Researcher: The target is a gamma-glutamylcyclotransferase from Streptomyces, or possibly one domain of it, and the binder is a 75-residue minibinder.

Target sequence: MTDQNAIPRGPDGTPLAFDLDGQAITARAAVELSEDLDRCTMYWTPTTLADGRQVEVRTVFTVFDEEAQKGPVPEGHVPHLYASSVYPPNPDPKCRPLPLDIPGTGEPPVYRLWVYGSLDEAKAGHPEAVEEVISGRARVVD

Starting binder: MRLVKRERFHDGAILELFEEDGLYVVELKNPKTKRERRALEELKEAMERLNASDEANEDQAKATMYFVFFGEIYR

Predicted structure:
Amino acid sequence: MTDQNAIPRGPDGTPLAFDLDGQAITARAAVELSEDLDRCTMYWTPTTLADGRQVEVRTVFTVFDEEAQKGPVPEGHVPHLYASSVYPPNPDPKCRPLPLDIPGTGEPPVYRLWVYGSLDEAKAGHPEAVEEVISGRARVVD
Amino acid sequence: MRLVKRERFHDGAILELFEEDGLYVVELKNPKTKRERRALEELKEAMERLNASDEANEDQAKATMYFVFFGEIYR
Repeated sequence: MTDQNAIPRGPDGTPLAFDLDGQAITARAAVELSEDLDRCTMYWTPTTLADGRQVEVRTVFTVFDEEAQKGPVPEGHVPHLYASSVYPPNPDPKCRPLPLDIPGTGEPPVYRLWVYGSLDEAKAGHPEAVEEVISGRARVVD
Repeated sequence: MRLVKRERFHDGAILELFEEDGLYVVELKNPKTKRERRALEELKEAMERLNASDEANEDQAKATMYFVFFGEIYR
């Protein structure tokens, strides 16, 4: 029998899910927070790709530590719980947004993904991500 | 099969989690991209592992859906 109030943990006992205060949370709480898209969206900036398409750069709290889920993490691990990505404009707030595939390379779409270990890093990183979009560097860095 | 959770995406894809007899099954309707299809395959494998474990319950199945599918779709 699994304790339904237990904190989800990876193979080495590392917590997998966190709230905005950095506290480890239950699977139920993590799902509830993930459903609150407004609360998990830290910054968003409408902007235009180099080819003229309108997009949004969104920086979000991801709730889940993907690295800890995949396996043991090193001592002193800081979860990367914030990420920036490029999204199409979202006219329906009741649908979960998907990152934009950015064509132009002739290869499978590759989203530029910025990840951060803290809100302070995310705050500093968000305008840098926007600048990369405006300058045409939003796709995979060569 | 009982519907446990549904997520609608901007492109019209719909991810659904079902439960039957304590086992959890996922389905993706109207997939639009290779990434979505790949994410579904990863999630199916993760859900099979959850179902084979002693840890299967509704909260864990929902969290697995979010951990795995969103990890593939947003990363």

What does the site look like?

Modeller: All structures and outcomes here are computed predictions, not assay results. The binder's first strand and the following loop pair with the backbone of target Arg96, beside Leu98. Its second helix lies across target Ala27, Val31, Phe64 and Leu16. Binder Lys5, Glu7, Asp59 and Arg75 form salt bridges with target Glu35, Arg96, Arg28 and Glu66, respectively. Each trial alters the working design, meaning the best binder so far, and is judged against it.

Researcher: The first trial combines Glu7→Ser, His10→Arg, Glu36→Asp and Tyr74→Phe. What happens?

Modeller: Glu7 and His10 engage target Arg96, Glu36 grazes Leu98, and Tyr74 hydrogen-bonds to the Pro97 backbone while resting on Leu98 and Pro99. The calculation strongly disfavors the set, and no reliable pose emerges. Removing a salt bridge and a bonding hydroxyl may contribute, but neither is isolated.

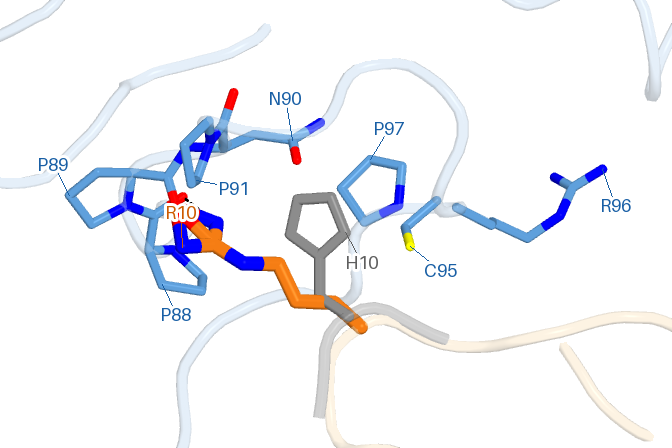
His10→Arg is shown near target Pro88 and Arg96, with the old side chain gray, the new one orange and target residues blue. In every panel, a dashed line is a polar contact in that particular model; some don't hold up in repeat predictions, and the text doesn't count them.

Researcher: What about Arg35→Ala, Gln60→Lys, Ala63→Lys and Phe70→Leu?

Modeller: Arg35 brushes target Asp101 and Val110, Gln60 brushes Ala27, Ala63 sits against Ala27, and Phe70 against Arg96. This too is strongly disfavored, leaving the binder's placement uncertain. Lysine may be too large for position 63, though any of the four could be responsible.

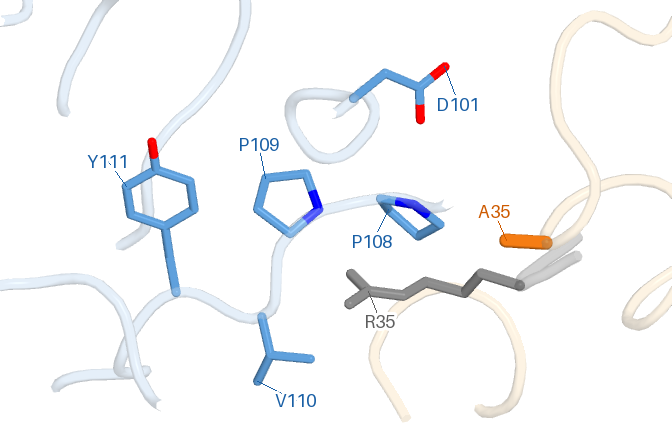
Arg35→Ala is shown with target Asp101 and Val110.

Researcher: And Phe9→His alone, in the first strand?

Modeller: Phe9 lies against target Arg96 and Leu98. The calculation is indifferent, so Phe9 stays. Histidine keeps only the Leu98 contact, while binder Arg35 gains a salt bridge to target Asp101. Gains and losses may roughly cancel.

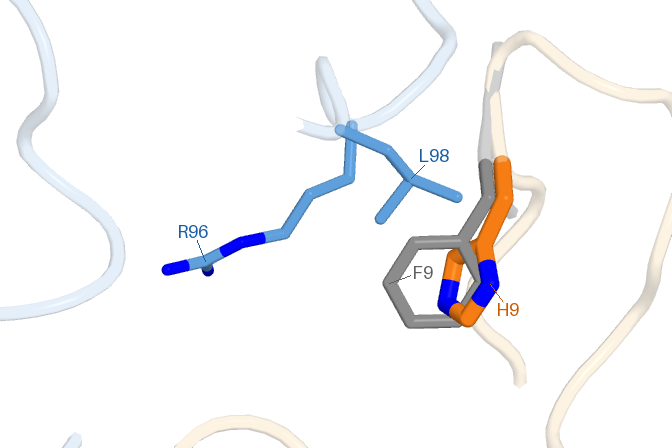
Phe9→His appears beside target Arg96 and Leu98.

Researcher: How do His10→Phe, Arg35→Tyr, Gly71→Lys and Tyr74→Ile fare?

Modeller: His10 and Tyr74 bond to the target backbone at Arg96 and Pro97, while Arg35 skims Asp101 and Val110, and Gly71 skims Glu66. The combination is disfavored. The binder shifts, putting Phe10 on target Pro88 and Pro91, Tyr35 on Pro109, Lys71 on Glu66 and Ile74 on Leu113. The new packing apparently cannot replace the lost hydrogen bonds.

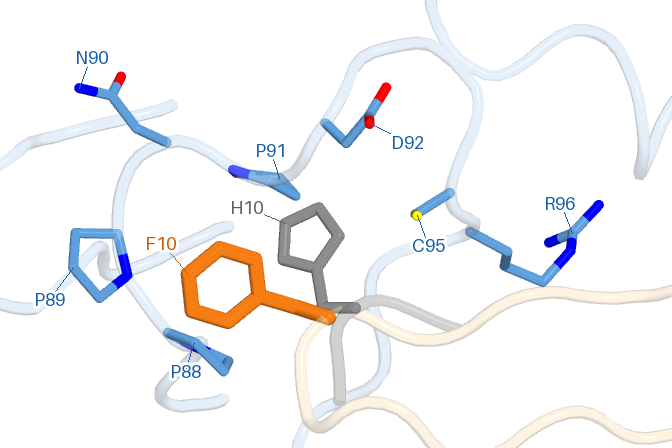
His10→Phe is drawn with target Pro88, Pro91 and Arg96.

Researcher: What of Glu7→Met, Tyr66→Trp, Phe67→Asp and Tyr74→Asp?

Modeller: Glu7 and Tyr74 hold the target's Arg96 to Pro99 stretch. Tyr66 meets target Ser34, Glu35 and Phe64, and Phe67 meets Leu16, Phe64 and Gln69. The variant is heavily disfavored and has no dependable pose. A charge placed against hydrophobic Leu16 and Phe64 is one plausible cost among several.

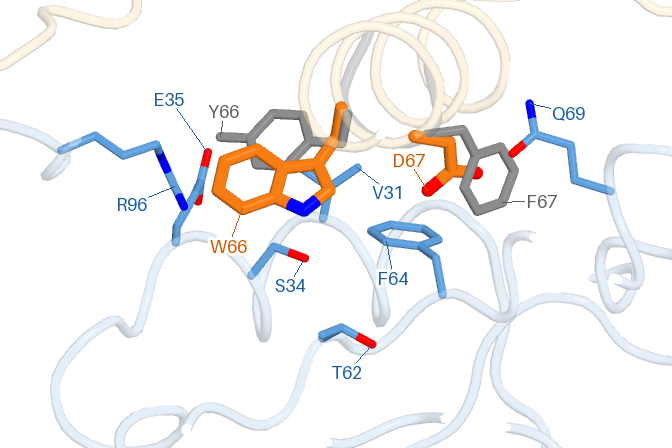
Tyr66→Trp and Phe67→Asp are overlaid on the earlier design's pose, near target Ser34, Phe64 and Gln69.

Researcher: What does Lys62→Tyr do in the second helix?

Modeller: Lys62 rests on target Val31. This single substitution is strongly disfavored, and the binder can no longer be placed with confidence. Lysine's flexible chain may fit where a rigid ring cannot.

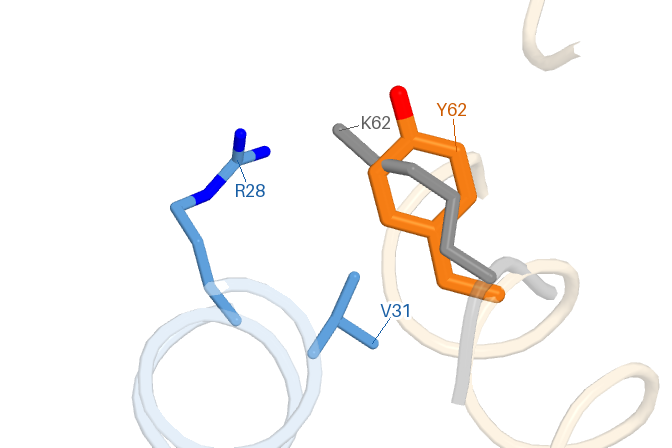
Lys62→Tyr is shown beside target Arg28 and Val31.

Researcher: And His10→Asn, in the loop after the first strand?

Modeller: His10 makes a backbone-to-backbone hydrogen bond with target Arg96. Asparagine is favored by the calculation and enters the working design. It keeps that bond, adds one to the backbone of target Leu98, and nestles against Pro97 and Leu98. A compact amide seems well suited to this exposed backbone.

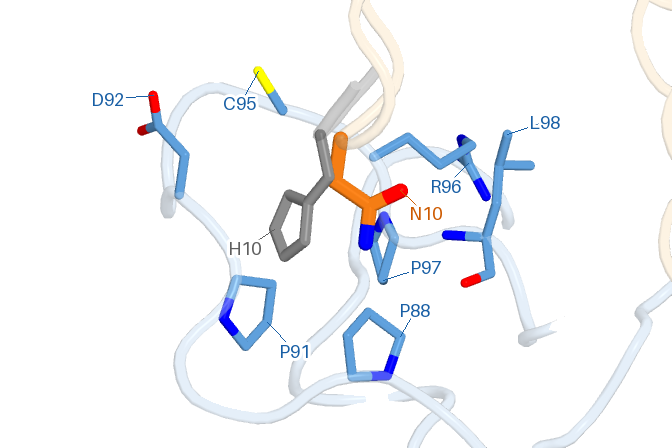
His10→Asn appears with target Arg96, Pro97 and Leu98.

Researcher: What follows from Asn10→Tyr, Arg35→Asn, Glu36→Asp and Gln60→Leu?

Modeller: Asn10 has those contacts, Arg35 now pairs with target Asp101, and Glu36 and Gln60 lightly touch Leu98 and Ala27. The calculation strongly disfavors this group. Tyr10 reaches target Pro88 but loses the Leu98 hydrogen bond, and Asn35 loses the salt bridge, while the other two remain marginal. Either loss could matter.

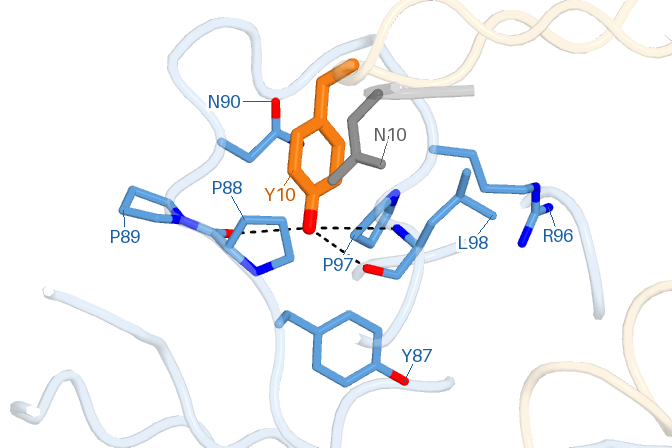
Asn10→Tyr is drawn near target Pro88, Pro97 and Leu98.

Researcher: How about Gln60→Met?

Modeller: Gln60, in the second helix, only grazes target Ala27. The outcome is essentially unchanged, and glutamine stays. Methionine makes the same glancing contact, which probably explains the tie.

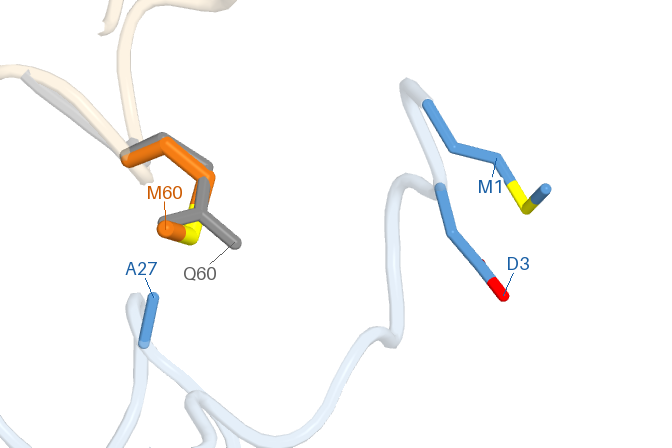
Gln60→Met is shown with target Met1, Asp3 and Ala27.

Researcher: And Phe70→Asp, further along that helix?

Modeller: Phe70 leans on target Arg96. Aspartate is disfavored, although it forms a salt bridge with that arginine. Binder Tyr66 also gains a hydrogen bond to target Glu35 but leaves Phe64. Charged groups give up water to pair, so the bridge may not repay the lost packing.

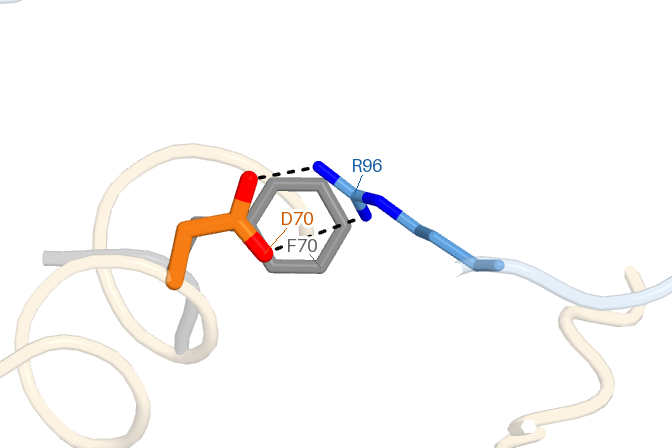
Phe70→Asp appears beside target Arg96.

Researcher: What about Arg75→Met, at the binder's C-terminus?

Modeller: Arg75 forms a salt bridge with target Glu66 but lies near the positive Lys70. The calculation has no clear preference, so arginine remains. Methionine still touches Glu66 and makes a backbone hydrogen bond with target Tyr111. That bond and reduced repulsion may offset the missing bridge.

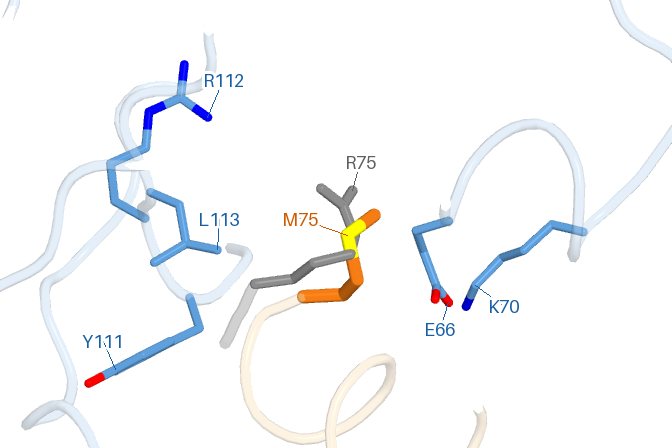
Arg75→Met is drawn with target Glu66, Lys70 and Tyr111.

Researcher: How do Asn10→Ser, Asn57→Tyr, Tyr66→His and Glu72→Ile compare?

Modeller: Asn10 holds target Arg96 through Leu98, Asn57 brushes Thr2, Tyr66 lies on Ser34 and Phe64, and Glu72 pairs with Lys70. Together the substitutions are disfavored. Tyr57 reaches target Gln4, and His66 bonds to Ser34 while touching Val31 and Phe64. Ser10 keeps the hydrogen bonds without the packing, and Ile72 loses the salt bridge, which may outweigh those gains.

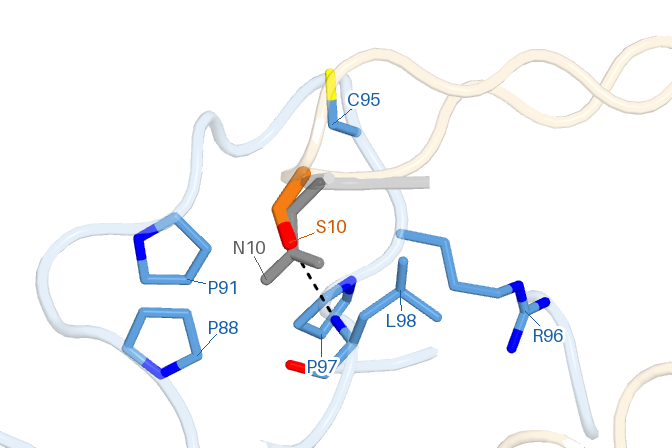
Asn10→Ser is shown near target Arg96, Pro97 and Leu98.

Researcher: What happens with Ala63→Val?

Modeller: Ala63 sits against target Ala27. Valine is strongly disfavored by the calculation. It still touches Ala27, but the pose moves, separating binder Phe67 from target Leu16 and binder Glu72 from target Lys70. There seems to be little room for a branched side chain.

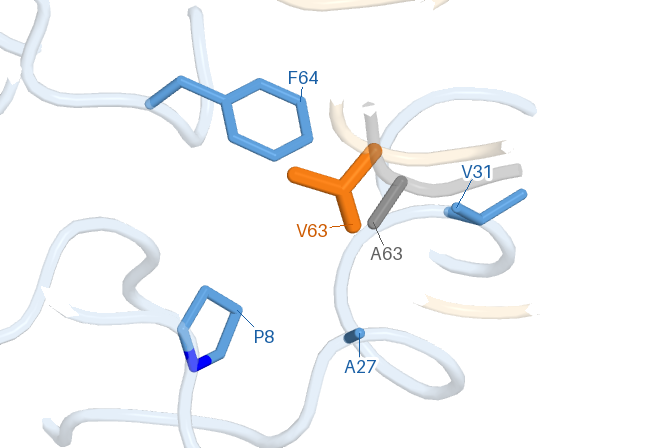
Ala63→Val appears among target Ala27, Val31 and Phe64.

Researcher: And Phe67→Met?

Modeller: Phe67 currently contacts target Leu16 and Phe64. The calculation favors methionine, which joins Asn10 in the working design. It keeps both contacts and adds target Gln69, while binder Ala63 reaches target Phe64 and binder Asn57 reaches Thr2. A flexible hydrophobic chain probably lets the helix settle closer.

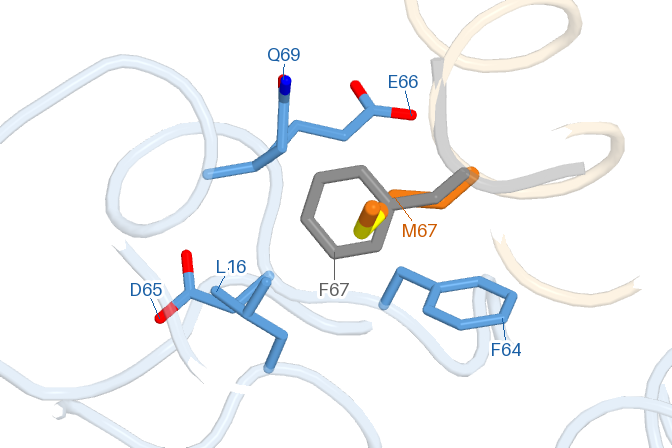
Phe67→Met is drawn with target Leu16, Phe64 and Gln69.

Researcher: What does Phe70→Asp do in this background?

Modeller: Phe70 still leans on target Arg96. This time the result is about level, and phenylalanine is retained. The salt bridge forms again, but binder Tyr66 does not give up target Phe64, which may be why the substitution costs less here.

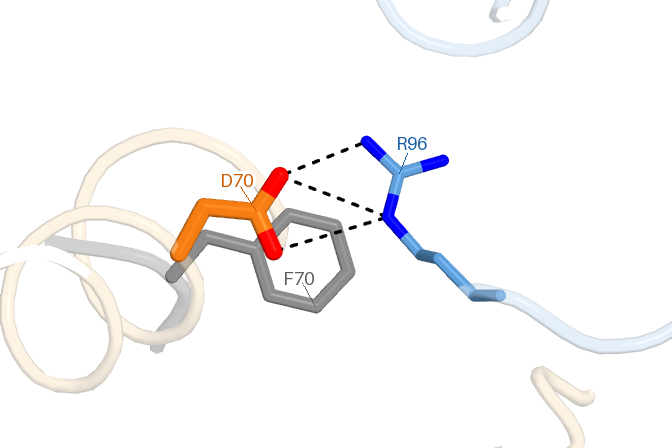
Phe70→Asp is shown next to target Arg96.

Researcher: And Ala63→Val in this background?

Modeller: Ala63 now touches target Ala27 and Phe64. Valine is again disfavored, though less severely. Its partners are the same, so the contacts do not explain the result. Crowding or valine's weaker tendency to form helices might.

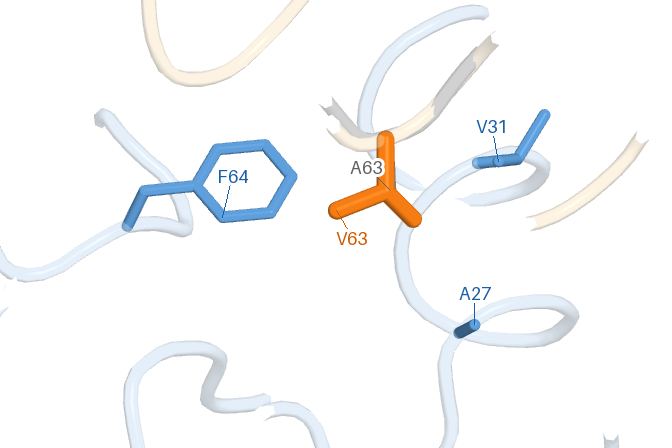
Ala63→Val is drawn beside target Ala27, Val31 and Phe64.

Researcher: How does Glu36→Leu fare in the first helix?

Modeller: Glu36 scarcely reaches target Leu98. Leucine is neither favored nor disfavored, and is not kept. It settles against Leu98 while binder Tyr74 moves from that residue to target Tyr87, so one contact may simply replace another.

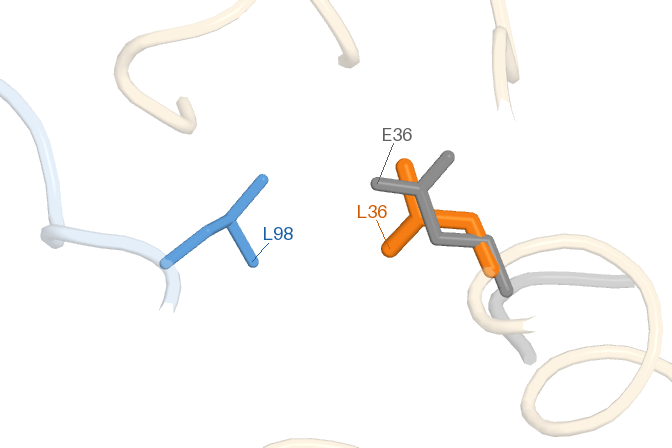
Glu36→Leu appears with target Leu98.

Researcher: What about Met67→Pro?

Modeller: Met67 covers target Leu16, Phe64 and Gln69. The calculation heavily disfavors proline. It loses Leu16, and binder Tyr66 loses its packing against target Ser34. Proline is short and lacks a backbone amide hydrogen, so it probably both underfills the patch and distorts the helix.

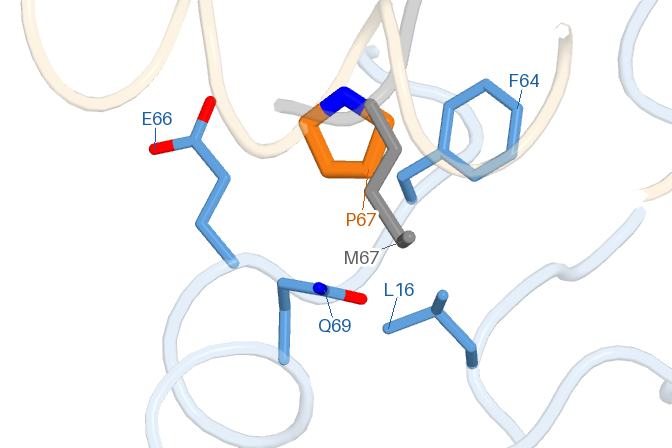
Met67→Pro is shown with target Leu16, Phe64 and Gln69.

Researcher: And Val26→Pro, Lys34→Leu, Gln60→Met and Ile73→Val together?

Modeller: Val26, in the third strand, and Lys34, in the first helix, make no lasting target contact. Gln60 skims target Ala6 and Ala27, and Ile73 rests on Leu98. The set is favored, and all four enter the working design. Met60 lies against target Pro8 and Ala27, Val73 keeps Leu98, and binder Arg75 gains Leu113, while Pro26 and Leu34 still lack steady contacts. The methionine's hydrophobic packing may help, but it was neutral alone in an earlier background, so no single substitution earns the credit.

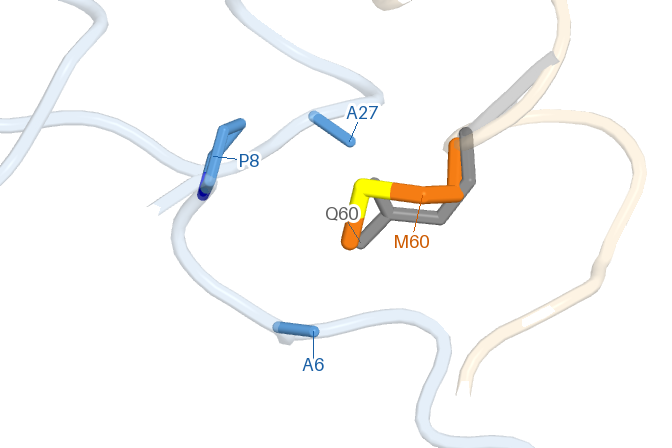
Gln60→Met is drawn near target Ala6, Pro8 and Ala27.

Researcher: Which design is best overall?

Modeller: That one, carrying His10→Asn, Val26→Pro, Lys34→Leu, Gln60→Met, Phe67→Met and Ile73→Val. The calculation strongly favors it over the start, and its interface is predicted with confidence.

Final binder: MRLVKRERFNDGAILELFEEDGLYVPELKNPKTLRERRALEELKEAMERLNASDEANEDMAKATMYMVFFGEVYR

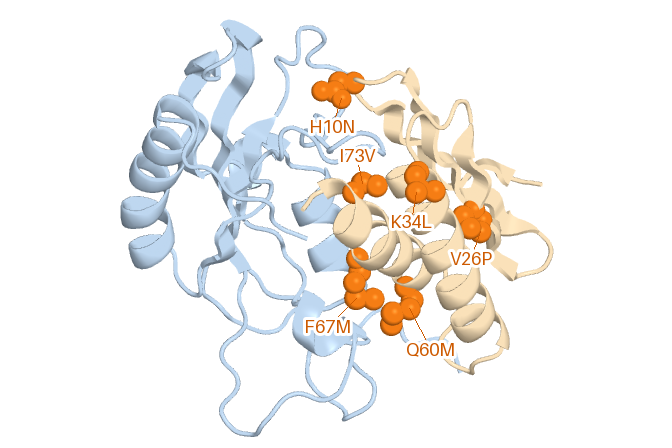
The final complex shows the target in pale blue, the binder in pale orange and side chains that differ from the start as orange spheres.

Researcher: So what does this target want from a binder?

Modeller: The predictions favor a hold on two regions. Along target Arg96 to Leu98, they favor backbone pairing through binder positions 8 and 10, with an asparagine at 10 that both hydrogen-bonds and packs. Binder Phe9, Phe70 and Val73 cover that stretch, although histidine is tolerated at 9.

Across target Leu16, Ala27, Val31 and Phe64, they favor a closely seated binder helix, with lysine at 62, a small alanine at 63 and a flexible, hydrophobic methionine at 67. Binder Met60 and Tyr66 extend that surface, and salt bridges to target Arg28, Glu35, Glu66, Lys70, Arg96 and Asp101 complete the interface, though their separate contributions are unresolved.

The predictions argue against tyrosine at 62, added bulk at 63 and proline at 67. Large residues at 10 also look risky, but appear only in combinations. A new contact is no guarantee of better predicted binding: trading the ring at 70 for a salt bridge is neutral at best.